# Designing a minibinder against 5-hydroxyisourate hydrolase

The target was 5-hydroxyisourate hydrolase from Pezizales, possibly one domain of the full protein: MSTPTPAPKPAVTCHVLNTATGKPAPGIPCTLSRFLKLDDGTPSSSSFEVARALTNDDGRVAQWETRQKGAAGRLVVEEGFTYKIRFETWEYFGGETFFPYVEVVFTVKDAAQHYHIPLLLAPYSYTTYRGS

The starting design was a helical minibinder of 81 residues: QRRRARRRIVRRALEVLARALELDENFEELEELIARIERKQSTEELLELFEELAEYLRKRGFEELEEEVKEAIRELERLLQ

The site combined strand residues, including the target's R34, F48 and F81, with loop stretches around its L36 to T42 and R67 to Q68. The binder's first helix lay along the target's L36 and L38 and reached the acidic D39 and D40 with two arginines. Its second helix met the target's F48, R34 and F81.

Every structure and outcome here was computed, and no binding was measured. Each step changed the working design, the best-ranked binder up to that point, and was compared with it.

## Step 1: E38Q

The binder's E38, in helix 2, formed a salt bridge with target R34, hydrogen-bonded to the backbone of target K37 and lay against K37 and F81. With glutamine there, the design ranked far worse and could not be placed reliably on the target. Glutamine is similar in size but neutral, so the negative charge probably mattered.

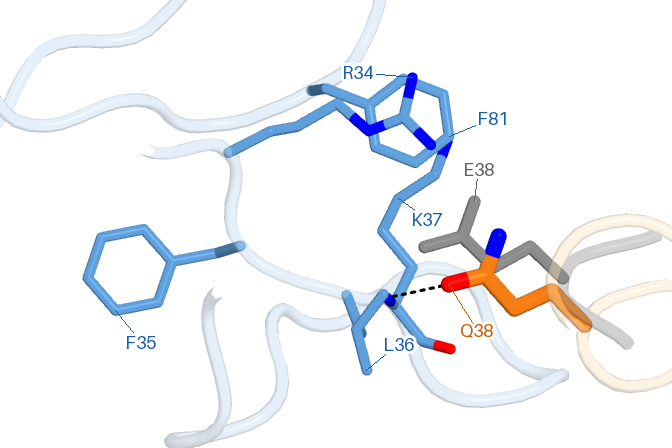
E38Q near target R34, K37 and F81, with the old side chain gray, the new one orange and target residues blue. Dashes in these pictures mark polar contacts in a single prediction; a bond that most other predictions lack is treated as absent in the text.

## Step 2: R6K

R6, in helix 1, made a salt bridge with target D39. The lysine version ranked worse. K6 found no lasting partner, and the binder's V10 and L14 lost hold of target L38. Arginine's longer reach and broader charged group may have suited D39 better than charge alone.

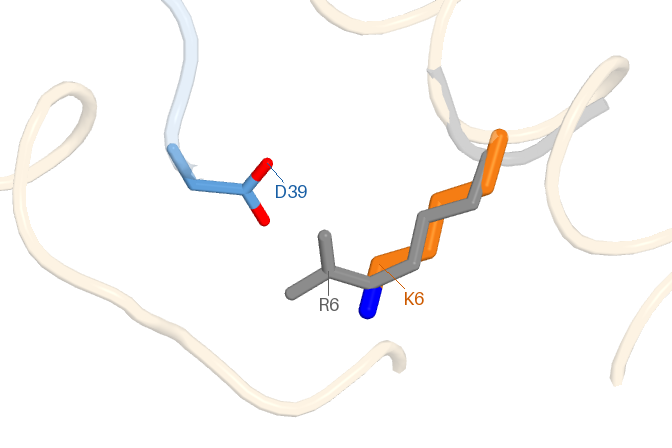
R6K beside target D39.

## Step 3: L46H

L46, in helix 3, only grazed target D39. Histidine made the design rank far worse, with no dependable binding mode. So marginal a contact does not explain the drop.

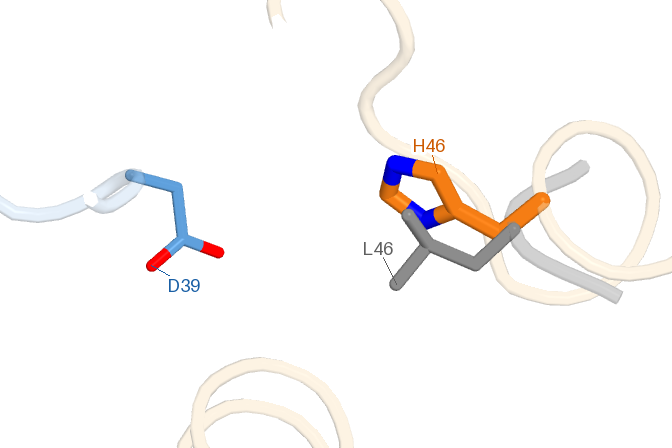
L46H beside target D39.

## Step 4: L46F

The same leucine at the edge of target D39 became phenylalanine. The ranking stayed about level. The ring rested against D39 while the binder's V10 lost target L38, and the change was not kept.

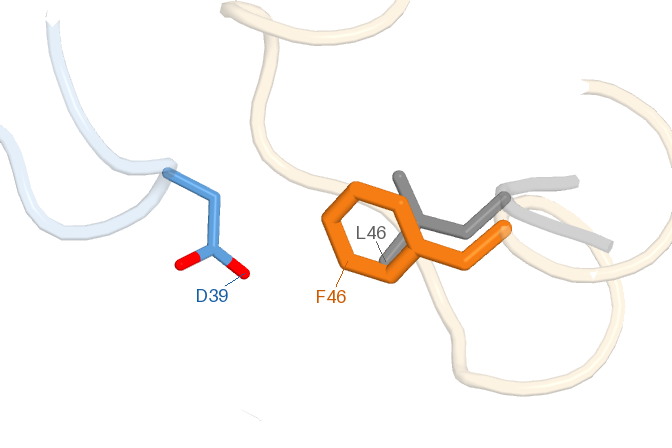
L46F beside target D39.

## Step 5: K40V + Q41N

These two binder loop residues each brushed target D39. The pair ranked worse. V40 remained a faint contact, N41 had none, and the binder's E31 moved close to the like-charged target E78. Removing a positive charge near an acidic loop may have hurt, but neither change was tested alone.

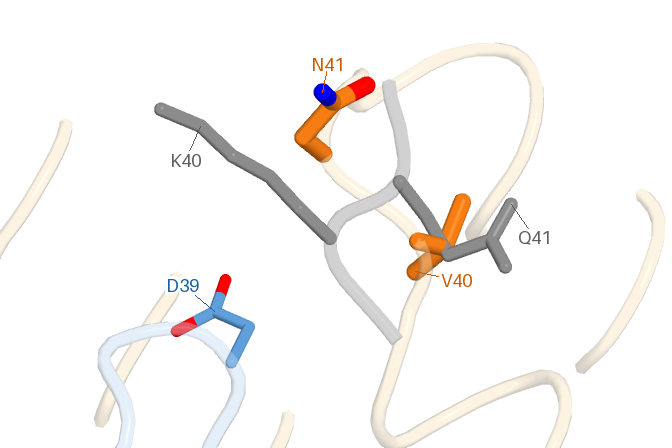
K40V + Q41N near target D39.

## Step 6: F27W + L46K

F27, in helix 2, sat against target F48, R67 and Q68, while L46 skimmed target D39. The result ranked about the same and was set aside. W27 kept F48 and R67 but lost Q68, and K46 gained a salt bridge to D39. The effects may have cancelled, or both may have been small.

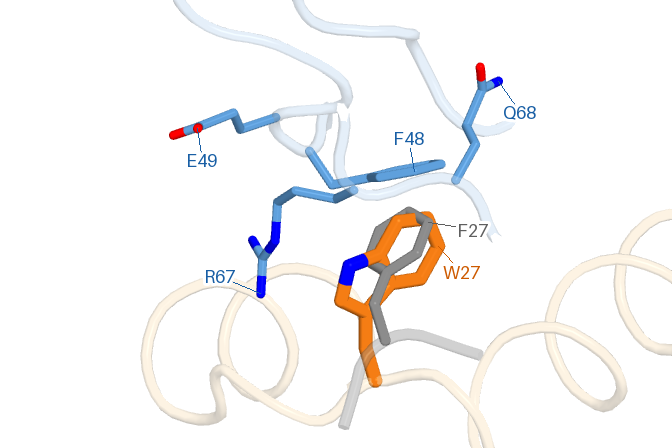
F27W with target F48, R67 and Q68.

## Step 7: E22Y

E22, in helix 1, had no consistent partner on the target. Tyrosine left the ranking essentially unchanged. It found no partner either, and the glutamate stayed.

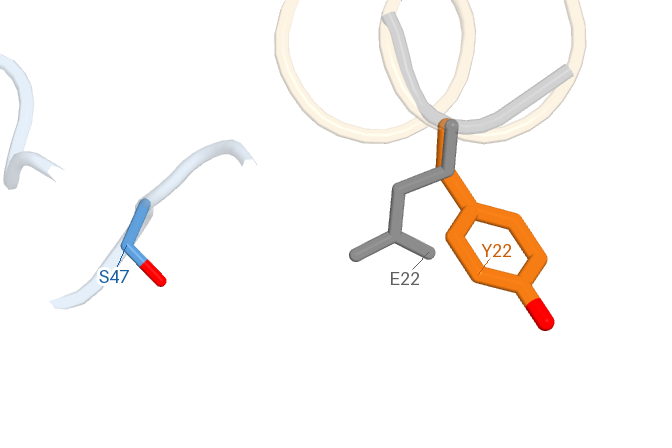
E22Y near target S47.

## Step 8: K40R + L46N

The binder's K40 and L46 both lay at the fringe of target D39. This combination ranked worse. Neither new residue held the target, and helix 1 shifted its contacts: R7 gained target D39 and E22 approached target E49, but V10 and L14 left the target's leucines. That lost nonpolar contact was a plausible cost.

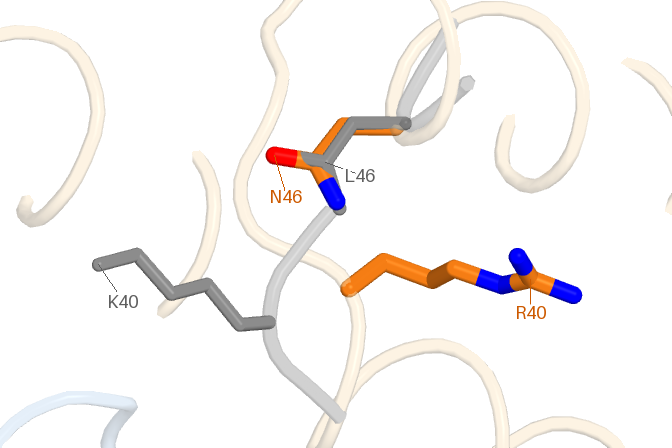
K40R + L46N, with the old binder laid onto the new pose and no target residue close enough to draw.

## Step 9: V10I + E38R

V10, in helix 1, touched target L38, and E38 bridged to target R34. The design ranked far worse, and its position on the target became uncertain. Arginine facing R34 would replace attraction with repulsion, which fits step 1, although V10I may also have contributed.

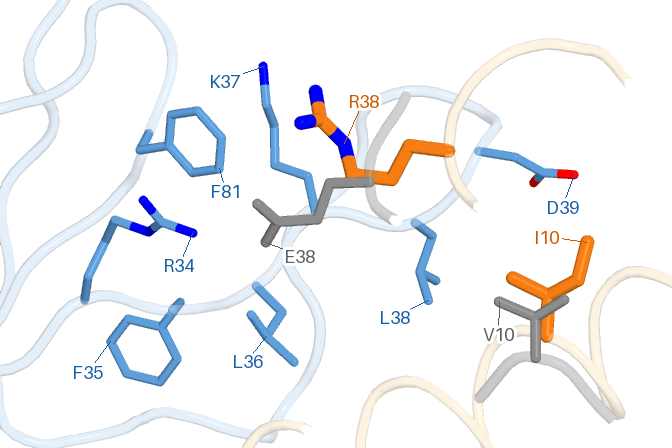
V10I + E38R with target R34, K37, L38 and F81.

## Step 10: V10T + L21F

In helix 1, V10 met target L38, while L21 lay against target F48 and made a backbone hydrogen bond with target R67. The ranking hardly moved, and neither change was retained. T10 still reached L38, and F21 kept F48 without the hydrogen bond. Both positions seemed to allow some variation.

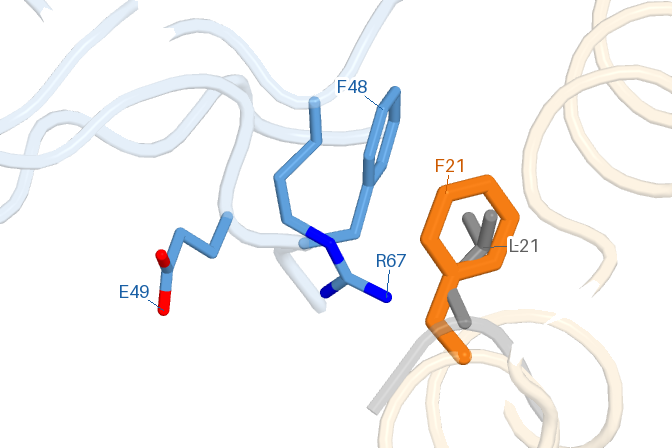
L21F with target F48, E49 and R67.

## Step 11: I37V

I37, in helix 2, made only glancing contact with target D39. Valine ranked about equally and touched D39 just as lightly, so the missing methyl group apparently mattered little. The working design was still the starting sequence.

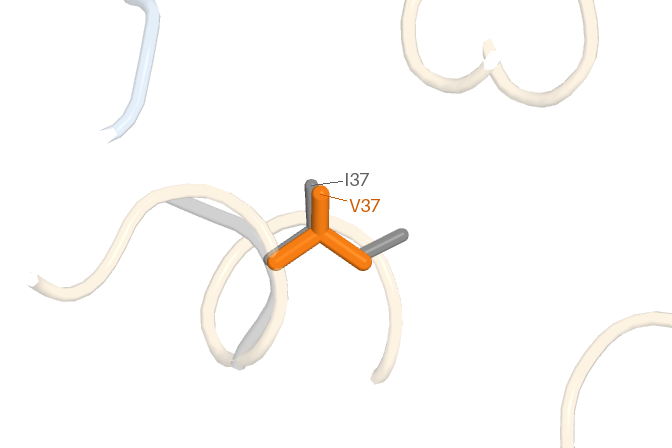
I37V, with no target residue close enough to draw.

## Step 12: E28D + E31K

In helix 2, E28 had no regular target contact, and E31 touched and hydrogen-bonded to target Q68. The pair ranked better and became the working design.

D28 now lay against target Q68 and hydrogen-bonded to the backbone of target K69. K31 laid its chain against target F48 and formed a salt bridge with target E78, despite being near the positive target R34. Glutamate at 31 had come close to E78 in steps 5 and 11, so reversing its charge probably turned an awkward neighbor into a partner.

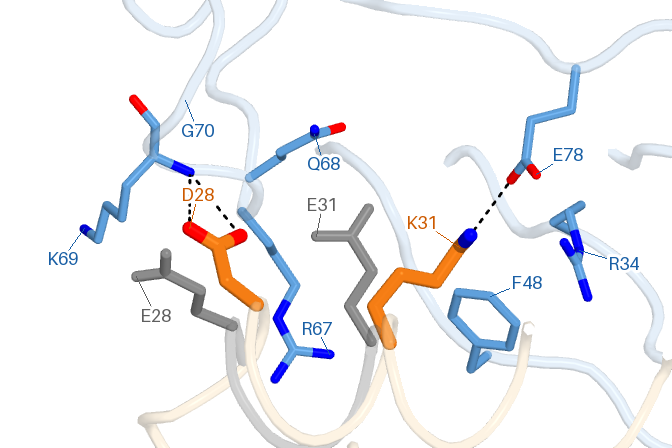
E28D + E31K with target R34, F48, Q68, K69 and E78.

## Step 13: K31A

The binder's K31, which met target F48 and E78, was cut back to alanine. This ranked far worse. A31 no longer engaged the target, and helix 1 lost contacts with target L36 and L38. Because D28 was still present, the result showed that the lysine mattered, likely through both its charge and its nonpolar stem.

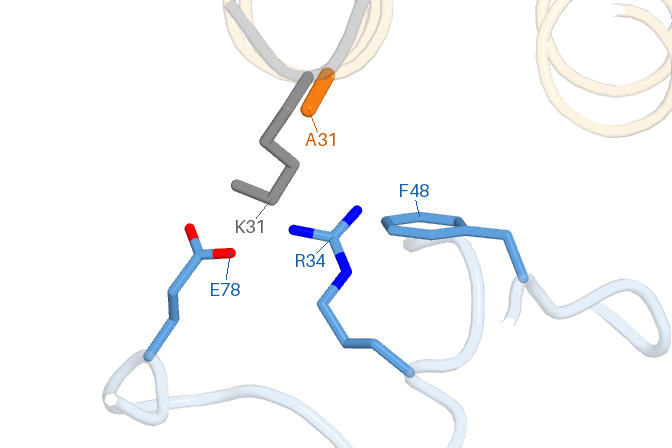
K31A with target R34, F48 and E78.

## Step 14: L14Y

L14, in helix 1, rested on target L36 and L38. Tyrosine ranked better and was carried forward. Y14 kept both leucines, extended to target K37 and S44, and hydrogen-bonded to the K37 backbone, while the binder's V10 lost L38. A ring with a polar tip seemed well matched to a loop offering both nonpolar side chains and exposed backbone.

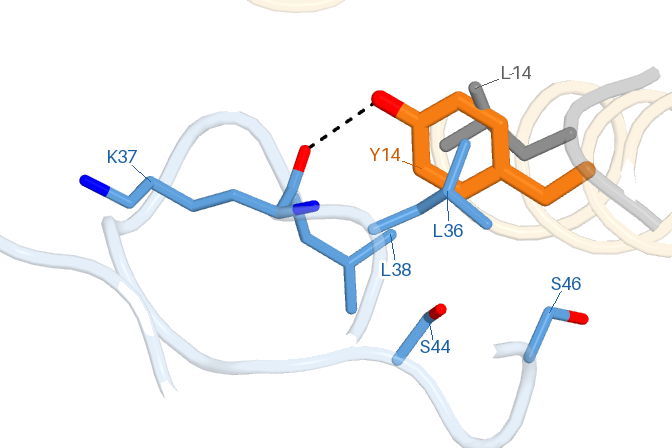
L14Y with target L36, K37, L38 and S44.

## Step 15: Y14W + F27Y

Y14 spanned target L36 to L38 and S44, and F27 met target F48, R67 and Q68. With both enlarged, the design ranked far worse. W14 lost S44 but kept the backbone hydrogen bond, and Y27 retained all its partners. Elsewhere, the binder's R7 lost target L38 and D39, and its I34 lost target L36. Extra bulk may have disturbed the fit, though the drop cannot be assigned to either change.

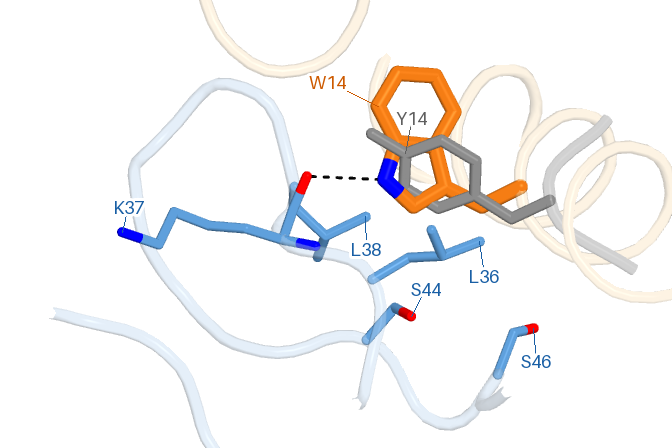
Y14W with target L36, K37, L38 and S44.

## Step 16: R11E + I34A

R11, in helix 1, leaned on target L38, and I34, in helix 2, lay against target L36 and F48. The double change ranked better and became the working design.

E11 kept L38 and hydrogen-bonded to target S44 and S45, including the S45 backbone. A34 only brushed L36, but the binder's E15, L17 and E22 gained contacts with target S46, L36 and F48, respectively. A carboxylate is a good acceptor for serine hydroxyls and backbone amides, and the smaller alanine may have let helix 1 settle closer. Their shares of the gain were not separated.

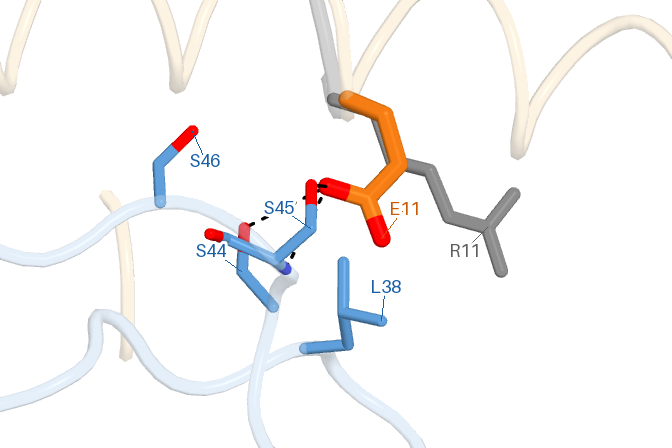
R11E with target L38, S44, S45 and S46.

## Step 17: A34I + E38Y

The binder's A34 lightly touched target L36, while its E38 bridged to target R34 and contacted L36, K37 and F81. The design ranked far worse, and no trustworthy complex emerged. Isoleucine had been tolerated earlier, so suspicion fell mainly on losing the glutamate, as in steps 1 and 9. Crowding by the two larger residues was also possible.

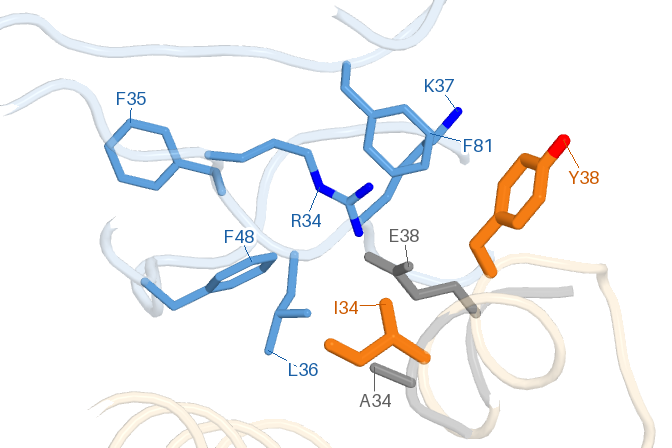
A34I + E38Y with target R34, L36, F48 and F81.

## Step 18: E11Y

The binder's E11 touched target L38 and hydrogen-bonded to target S44 and S45. Tyrosine ranked worse. It still lay against L38 and S44 but made none of those hydrogen bonds, suggesting that they were what glutamate contributed.

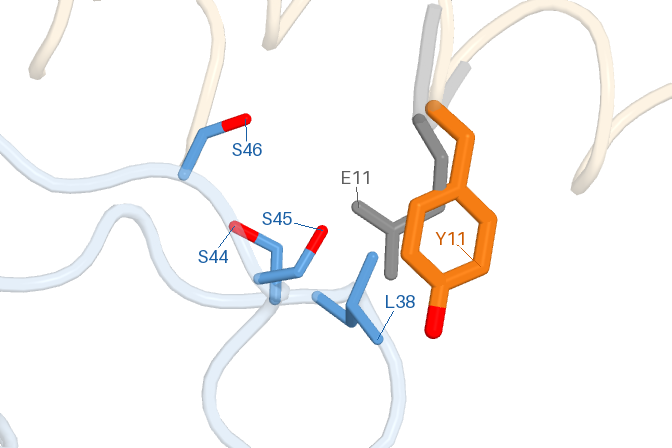
E11Y with target L38, S44, S45 and S46.

## The final design

The best design overall came from step 16 and carried R11E + L14Y + E28D + E31K + I34A: QRRRARRRIVERAYEVLARALELDENFDELKELAARIERKQSTEELLELFEELAEYLRKRGFEELEEEVKEAIRELERLLQ

It ranked far better than the start, and its interface was predicted with confidence.

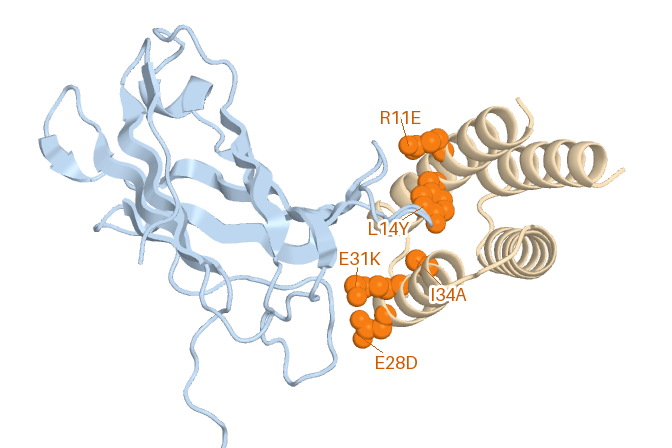
The whole final complex, with the target pale blue, the binder pale orange and side chains that differ from the start as orange spheres.

## What this target wants from a binder

On helix 2, the predictions favored glutamate at 38, facing target R34 and the K37 backbone, and lysine at 31, lying across target F48 toward E78. On helix 1, they favored arginine at 6 for target D39, glutamate at 11 for target S44 and S45, and tyrosine at 14 for target L36, L38 and the K37 backbone.

The binder's L21 and F27 supplied nonpolar cover for target F48, and its R7 paired with target D40. Aspartate at 28 and alanine at 34 belonged to improved designs, but neither was tested alone.

The predictions argued most consistently against replacing the binder's E38, since every design without it lost a reliable placement. They also disfavored alanine at 31, lysine at 6, tyrosine at 11, histidine at 46, and enlarging 14 and 27 together. Changes at the fringe of target D39, at binder positions 37, 40, 41 and 46, brought no gain in predicted binding and sometimes a loss.